# Fitting an antibody to the strands of a DUF4783 domain

How does an antibody grip a surface of β-strands where greasy side chains lie among hydroxyl groups and charges of both signs? It has to cover the nonpolar patches while finding partners for the polar groups it takes out of water. This site on a DUF4783 domain-containing protein from a Cyclobacteriaceae bacterium poses that problem for an antibody Fv. However plausible they seem, all structures and binding effects here are computed, not measured.

Target: MRTNKWIAVVVLAFIYGGAMAQTEIFAPIKDAIKANNAKEAIKHFNQSVDINIEGDVNNYSKAQAEFVLADFFKKHPASDFSIIHAGASENALMFYAICKYTSGGSSYSVLMRVKESAKKYYVHEISFIKE

Starting Fv: VH: DVQLVESGGGLVQPGGSLRLSCTVSGISLSSFMMTWVRQAPGKGLEYIGYIFSRRSPDYADSVKGRFTISKDTSKNTVYLQMNSLRAEDTAVYYCARIRIRSMGIDLWGQGTLVTVSS VL: DIQMTQSPSTLSASVGDRVTITCQSSQNLGDNRPLSWYQQKPGKAPKLLIYWADKLASGVPSRFSGSGSGTEFTLTISSLQPDDFATYYCAGGDFLEPGTFGQGTKLEIK

Computed backbone of the complex, before any changes:
């Protein structure tokens, strides 16, 4: 256990332990994606973000990302979205989540990577890979 | 079926360079996280790095600055560029697929031998 | 880097034996336990056996199982078969940041 639980209180809730703290970083964006709410999701995005849709990778502005996500959600409405695994870089400045996105009979693996900037976490990369 | 085929291995002198290729068949390269793993004769497995989307990870310390992973999606091929080769780089080099859903390497090529010797 | 340490380095066993191989990580892998096990026979590429510490990969016989949490993980073969004599590797952490393999455990026929 780290001795600085109060540092976590400033940024993260009273959750203790690396894996649980890491999943809390992703909770708001998970909820937005599960609801297929592109406008809410991009609130957590960096001003510049890489979006990979089934191998088609492009860098978008935050505003462009809203339309890209909205189009994906329209074509593949979520029936469920859950976090399978969340992890961190060794220095804990970069975090990632591996998620399962289901849309009818189809399933996608979703990888999100976030970086801390000014004590907030912003998505720099999100990928949707059909399974 | 999905297959990975490495090529470009061979004998090279210390300080030389070599480029390995990994051709993917049966599915688009752009849909996978691809990695290189090497194995020196009689030794264990050593992770080199990966390529996915626009990202490469940090490379293993032993190859950092000397090895580069790249891809050409039009040829469905991943490359390992190896520069400033040393005797300790002698190994079988595998290309492999990391399945994001499991974070496991679930498909491996047959390997290509690189020998660095005077 | 997450370092993985396997034990034993070599294990001698007979057909029918229950064998256990241990893998220890330098840091806690967390609740999702991103730990995998590989089998490798001479002259062949490795084969994935176990992922997420205890999930059996497709086509792997049920005599293989994985367990563990935190920093300590095990691979168990419940009744050793002739085809199981090989070298086994664990790999822990995640491949999105630098990952490592254990140094291997050679399973030999007694």
């Amino acid at each position: 256990m780290r001795t600085n639980k109060w540092i976590a209180v400033v940024v993260l809730a009273f959750i203790y332990g690396g894996a649980m703290a890491q999943t809390e970083i992703f909770a708001p964006i998970k909820d937005a994606i599960k609801a297929n709410n592109a406008k809410e999701a991009i609130k957590h995005f960096n001003q510049s973000v890489d979006i990979n849709i089934e191998g088609d990778v492009n860098n978008y502005s935050k505003a462009q990302a809203e339309f890209v996500l909205a189009d994906f959600f329209k074509k593949h409405p979520a029936s469920d979205f859950s976090i399978i695994h969340a992890g961190a870089s060794e220095n804990a400045l970069m975090f990632y989540a591996i998620c399962k996105y289901t849309s009818g009979g189809s399933s996608y693996s979703v990888l999100m990577r976030v970086k801390e900037s000014a004590k907030k976490y912003y998505v720099h990369e999100i990928s949707f890979i059909k399974e | 079926d999905v297959q990975l085929v490495e090529s470009g291995g061979g004998l090279v002198q210390p300080g030389g360079s070599l480029r390995l290729s990994c051709t993917v068949s049966g599915i688009s390269l752009s849909s996978f996280m691809m990695t290189w793993v090497r194995q020196a004769p009689g030794k264990g497995l050593e992770y080199i790095g990966y390529i996915f989307s626009r990202r490469s990870p940090d490379y293993a310390d032993s190859v950092k600055g000397r090895f580069t992973i790249s891809k050409d999606t039009s040829k469905n091929t991943v490359y390992l560029q190896m520069n400033s080769l040393r005797a300790e780089d002698t190994a079988v080099y595998y290309c492999a697929r990391i399945r994001i859903r499991s974070m496991g390497i679930d498909l491996w090529g047959q390997g290509t031998l690189v020998t660095v010797s005077s | 880097d997450i370092q993985m340490t396997q034990s034993p380095s070599t294990l001698s066993a007979s057909v029918g034996d229950r064998v256990t191989i241990t893998c220890q990580s330098s840091q806690n892998l967390g609740d999702n336990r991103p730990l995998s096990w590989y089998q490798q026979k001479p002259g062949k590429a490795p084969k994935l056996l176990i992922y997420w510490a205890d999930k059996l990969a497709s086509g792997v016989p049920s005599r293989f199982s994985g367990s563990g949490s935190g920093t300590e993980f095990t691979l168990t073969i419940s009744s050793l078969q002739p085809d199981d004599f090989a070298t086994y590797y664990c790999a822990g952490g995640d491949f999105l940041e630098p990952g490592t393999f254990g140094q291997g455990t050679k399973l030999e026929i007694k």

Numbering is sequential along each chain, not by an antibody scheme. Binder residues carry VH or VL, and all others belong to the target. Each trial is compared with the parent, the best design so far.

## CDR-H3 and CDR-L1

Trial 1. VH Met103 rests against the target's Ile98, while VL Gly30 has no lasting contact. What comes of VH M103V with VL G30F?

Prediction: Binding is reduced. VH Val103 only grazes Ile98, VL Phe30 finds no partner, and VH Phe52 and VL Asn32 lose packing. Valine may be too short, but either mutation could be responsible.

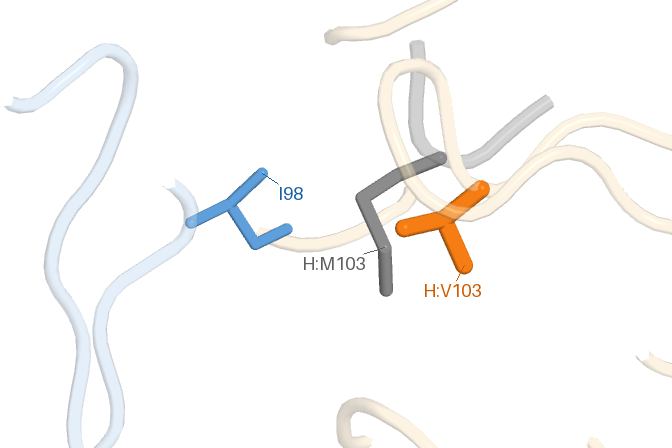
VH M103V beside Ile98, with the old side chain gray, the new one orange and the target's residues blue. These views use one predicted model apiece and draw its polar contacts as dashes; some don't hold up in repeat predictions, and the text doesn't count them.

Trial 2. VH Arg101 hydrogen-bonds to Ser107, Ser109 and the Tyr108 backbone, and lies against Glu131 and the similarly positive Lys100. How does VH R101T fare?

Prediction: It scores below the parent. Threonine just brushes Ile84 and Ser109, so removing the charge repulsion apparently fails to repay the lost contacts.

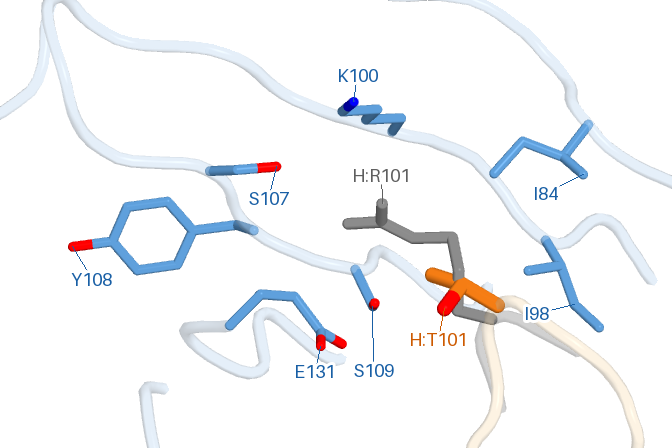
VH R101T with Lys100, Ser107, Tyr108, Ser109 and Glu131.

Trial 3. VL Asn32 leans on His85. What does VL N32K do?

Prediction: Binding is essentially unchanged, and the parent stays. Lysine also leans on His85, suggesting that this contact does not require an amide.

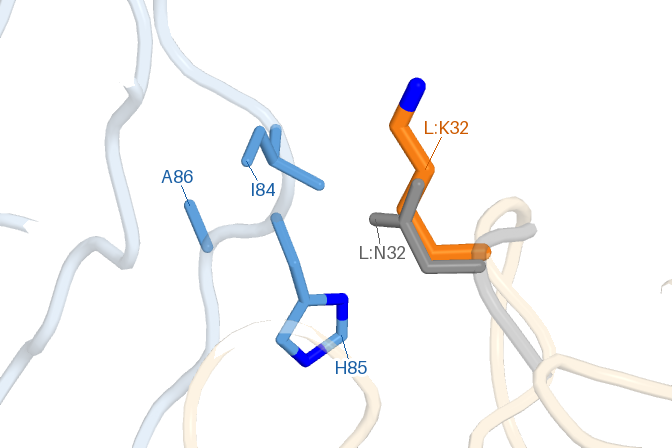
VL N32K with Ile84, His85 and Ala86.

## The nonpolar patch and its borders

Trial 4. VH Phe52 covers Leu111, Ser127 and Ile129, VH Arg101 bonds to Ser107 and Ser109, and VL Pro34 meets His85. What follows from VH F52L/R101K with VL P34Y?

Prediction: The result is a large predicted loss. The Fv cannot be placed reliably on the target, so no contacts explain it and no single mutation can be blamed.

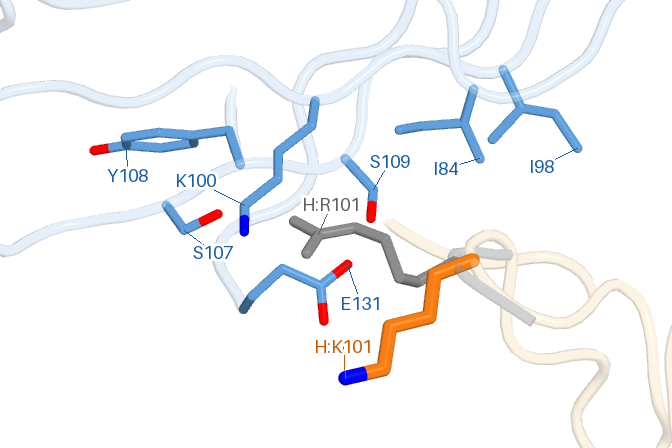
VH R101K with Lys100, Ser107, Ser109 and Glu131.

Trial 5. What if only the ring over Leu111, Ser127 and Ile129 is replaced, by VH F52P?

Prediction: The variant comes out behind. Proline leaves that patch and scarcely reaches Asn52, while hydrogen bonds from VH Arg101 to Tyr108 and VL Asp94 to Tyr96 disappear. Lost nonpolar cover is a likely cause, and proline may also distort the loop.

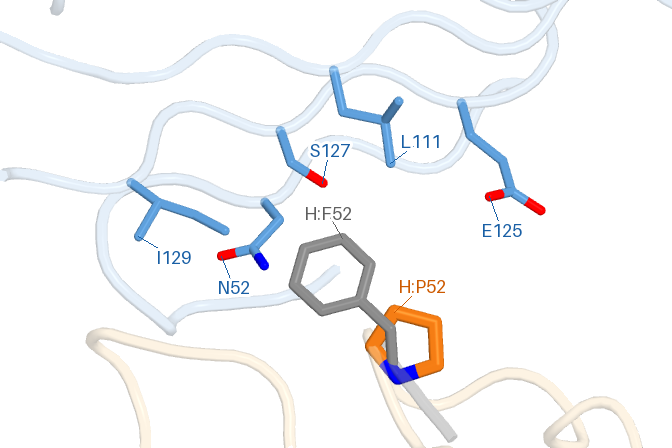
VH F52P with Asn52, Leu111, Ser127 and Ile129.

Trial 6. VH Arg101 reaches Ser107, Tyr108, Ser109, Lys100 and Glu131. How does the neutral amide of VH R101N compare?

Prediction: It scores about level with the parent and is not kept. Asparagine loses the hydrogen bonds but, unlike threonine, stays against Glu131. That contact, plus relief from Lys100's charge, may offset the loss.

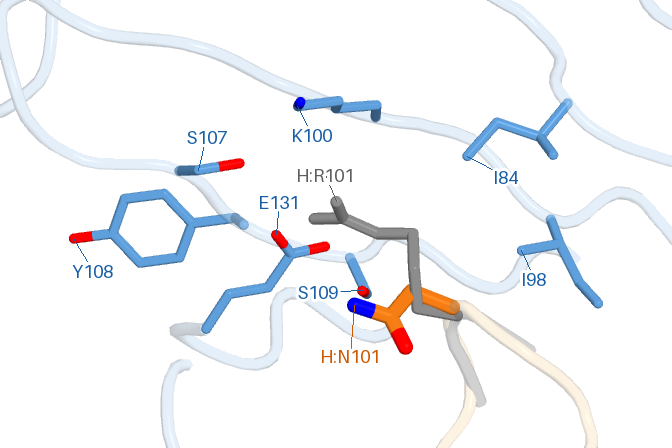
VH R101N with Lys100, Ser109 and Glu131.

## CDR-H1 and CDR-H2

Trial 7. VH Ser31 lightly touches Glu54 and Ile129, and VH Arg101 still has its hydrogen bonds. What about VH S31Y/R101N?

Prediction: Affinity is far lower, and no dependable pose emerges. Since VH R101N alone is neutral, suspicion falls on the tyrosine, which may be too bulky here, or on the pairing.

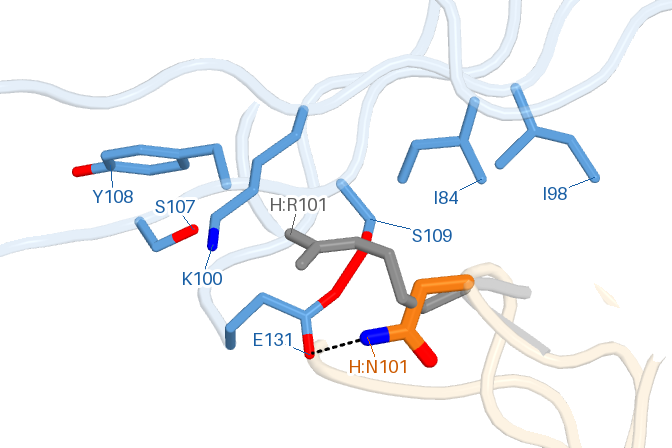
VH R101N, one mutation of the pair, with Lys100, Ser107, Ser109 and Glu131.

Trial 8. VH Ser30 sits against Gly55, VH Ser31 skims Glu54 and Ile129, and VH Ser53 hardly reaches Asn52, Val57, Glu125 and Ser127. Where does VH S30K/S31G/S53N land?

Prediction: It comes out ahead and becomes the parent. VH Lys30 keeps the Gly55 contact and adds a salt bridge to Asp56. VH Asn53 hydrogen-bonds to Asn52 and Ser127 and presses against Val57, while VH Gly31 makes only faint contact. A complementary charge and an amide that reaches farther than serine both plausibly help, though their shares cannot be separated.

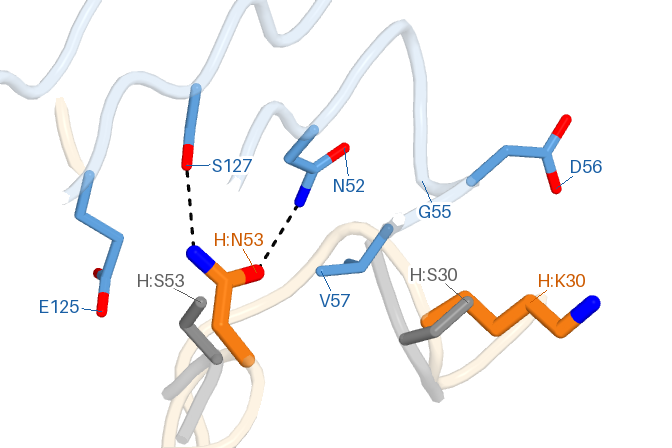
VH S53N and S30K with Asn52, Gly55, Asp56, Val57 and Ser127, the old binder laid onto the new pose.

Trial 9. VH Ser56 has no persistent target contact. What is the effect of VH S56R?

Prediction: Binding is about the same, so the parent stands. Arginine finds no steady partner either, which probably explains the tie.

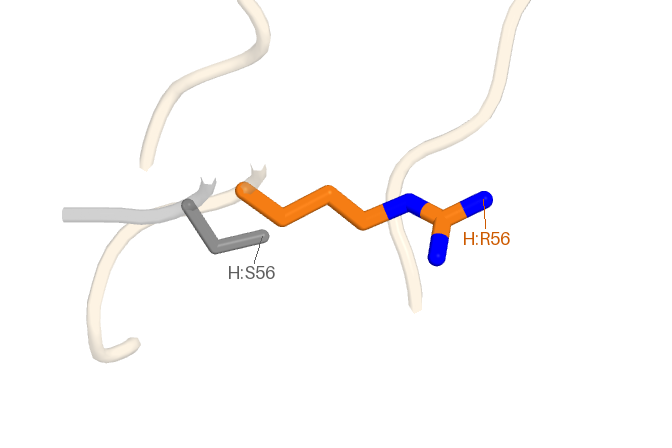
VH S56R, with no target residue close enough to draw.

## The VL side of the interface

Trial 10. In this parent, VL Pro34 only grazes His85. What happens with VL P34E?

Prediction: A large predicted gain makes this the parent. VL Glu34 lies against Tyr96 and hydrogen-bonds to it, taking over from VL Asp94. VL Asn32 gains a backbone hydrogen bond to His85 and contact with Gly87, and VH Phe32 meets Ile129, although VH Phe52 leaves Ser127. A carboxylate is a good acceptor for a tyrosine hydroxyl, and removing proline may also let the loop settle closer.

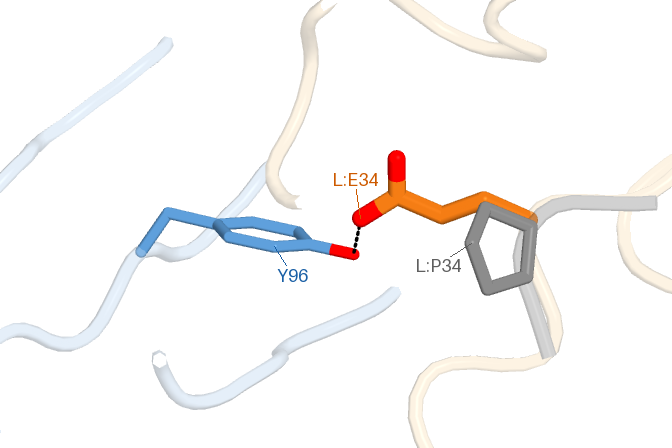
VL P34E with Tyr96, the old binder laid onto the new pose.

Trial 11. VL Phe95 nestles among the target's Ala88, Ser89, Met94, Phe95, Tyr96 and Arg113. VH Arg101 retains its hydrogen bonds, and VL Leu29 has no regular contact. How does VH R101S with VL L29F/F95V perform?

Prediction: It scores below the parent. VH Ser101 makes only glancing contacts, VL Val95 touches just Tyr96 and Leu111, and VL Phe29 stays unengaged. Shrinking two well-connected side chains probably costs packing, but neither is tested alone.

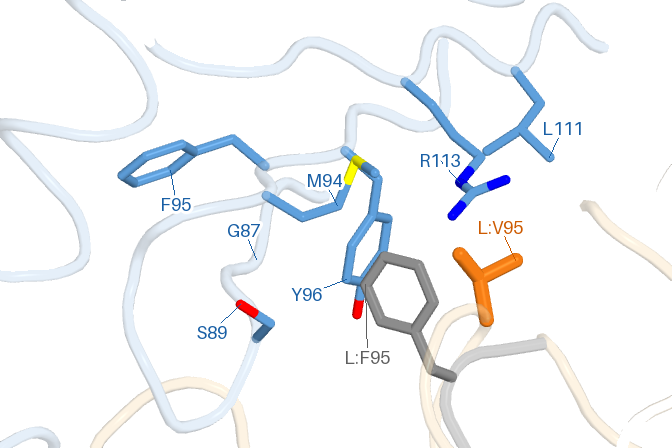
VL F95V with the target's Ser89, Met94, Phe95, Tyr96, Leu111 and Arg113.

## The rim

Trial 12. VH Phe32 rests on Ile129, and VH Ser56 remains without a partner. What does VH F32Q/S56R bring?

Prediction: Binding is improved, and both mutations carry forward. VH Gln32 merely brushes Ile129, and VH Arg56 holds no steady contact. VH S56R was neutral in an earlier parent, which hints that the glutamine matters, but the contacts do not explain the gain.

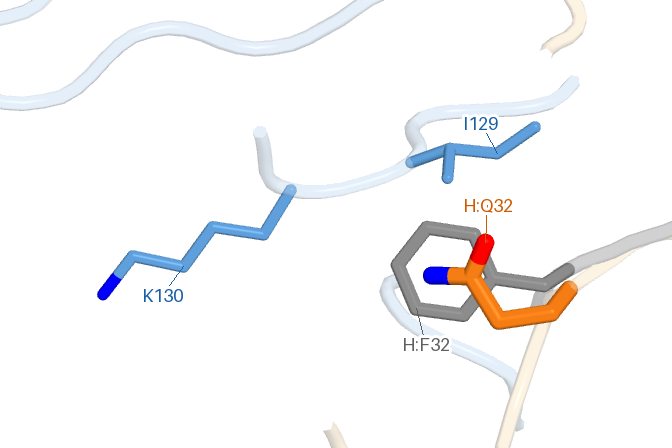
VH F32Q with Ile129 and Lys130.

Trial 13. VL Asp31 makes no consistent contact with the target. What does removing its charge with VL D31A do?

Prediction: Binding is effectively unchanged, and the parent is retained. Alanine is equally unengaged, so this charge seems to matter little.

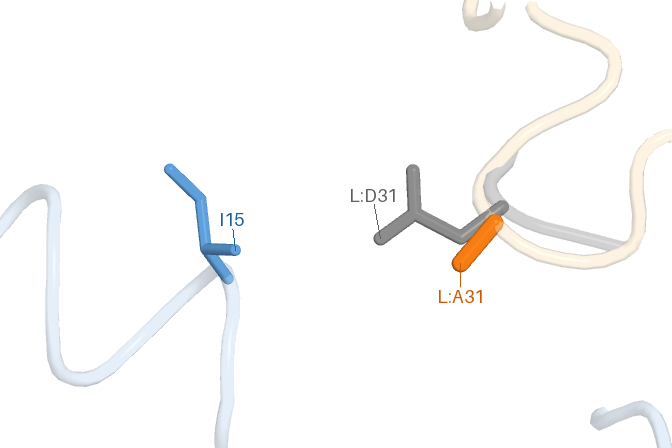
VL D31A with the target's Ile15.

## The CDR3 loops and their neighbours

Trial 14. VH Arg99 forms a salt bridge with Glu131. VL Asn32 touches Gly87 and hydrogen-bonds to His85 and the Ala88 backbone. How does VH R99Y with VL N32L compare?

Prediction: It comes out far behind. VH Tyr99 hydrogen-bonds to Glu131 but cannot pair charges. VL Leu32 keeps its backbone bond to His85, loses the Ala88 bond and lies against Tyr96, which VL Glu34 no longer holds. Either disruption could be costly, and the added packing apparently does not compensate.

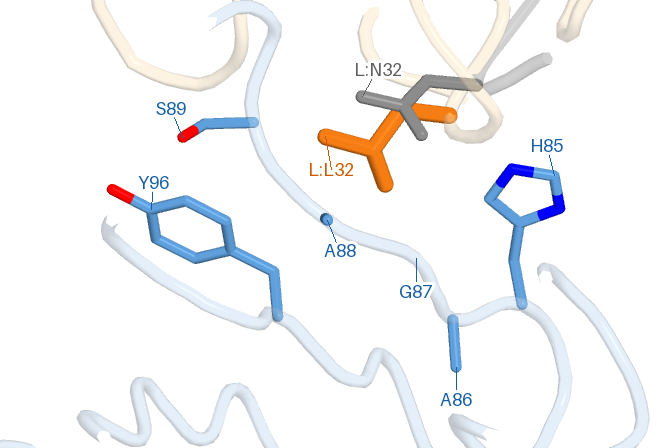
VL N32L with His85, Gly87, Ala88 and Tyr96.

Trial 15. VH Gly31 skims Asn52, Gly55 and Ile129. VL Phe95 fits among Met94, Tyr96, Arg113 and their neighbours, and VL Leu96 covers Tyr96 and Leu111. What results from VH G31F with VL F95W/L96I?

Prediction: Affinity is much lower. VH Phe31 meets Glu54, Gly55 and Lys130, VL Trp95 loses Arg113, and VL Ile96 adds Ile98. Meanwhile VH Phe52 leaves Leu111, and VH Asn53 loses a hydrogen bond to Glu125. The larger rings may push established contacts apart, though no mutation is isolated.

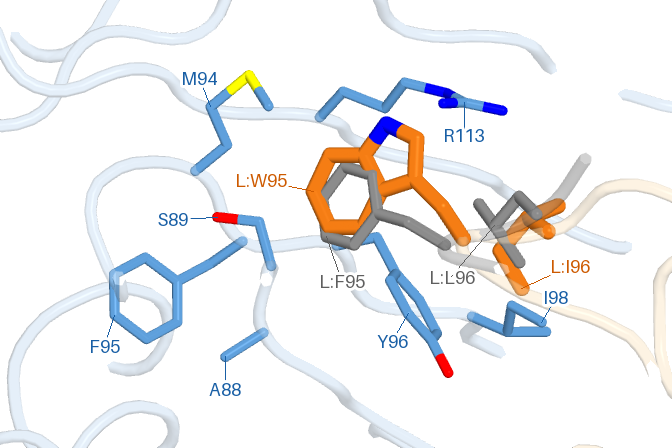
VL F95W/L96I with Met94, Tyr96, Ile98 and Arg113.

## The whole interface

The best design comes from trial 12. It carries VH S30K/S31G/F32Q/S53N/S56R and VL P34E, and its predicted binding is greatly improved over the start.

Final Fv: VH: DVQLVESGGGLVQPGGSLRLSCTVSGISLKGQMMTWVRQAPGKGLEYIGYIFNRRRPDYADSVKGRFTISKDTSKNTVYLQMNSLRAEDTAVYYCARIRIRSMGIDLWGQGTLVTVSS VL: DIQMTQSPSTLSASVGDRVTITCQSSQNLGDNRELSWYQQKPGKAPKLLIYWADKLASGVPSRFSGSGSGTEFTLTISSLQPDDFATYYCAGGDFLEPGTFGQGTKLEIK

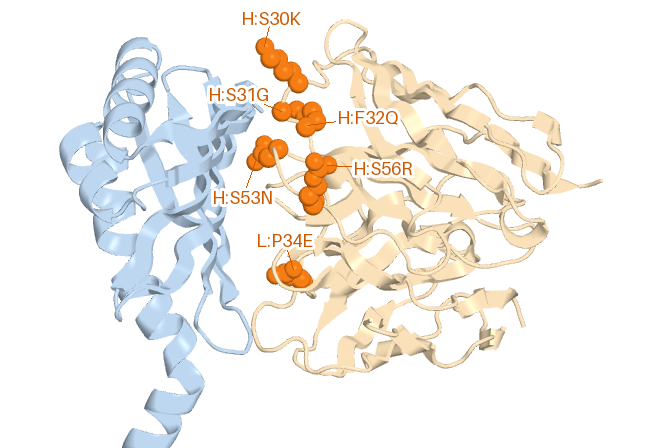
The final complex, with the target pale blue, the binder pale orange and side chains that differ from the start as orange spheres.

The predictions favor positive side chains facing the target's acids: VH Lys30 at Asp56, VH Arg54 at Asp50, VH Arg55 at Glu125 and VH Arg99 at Glu131. They also favor well-placed hydrogen-bonding groups. The clearest is VL Glu34 at Tyr96, joined by VH Asn53 among Asn52, Glu125 and Ser127, and VL Asn32 beside His85 and Ala88. At VH position 101, arginine and asparagine fare similarly, while threonine falls short.

Nonpolar cover comes from VH Phe52 over Leu111 and Ile129, VL Trp52 over His85 and Ile98, and VL Phe95 and VL Leu96 around Tyr96. The predictions argue against proline at VH position 52. Less certainly, because the evidence comes from combined mutations, they discourage an aromatic ring at VH position 31, replacing VL Phe95, and trading salt bridges or hydrogen bonds for extra packing.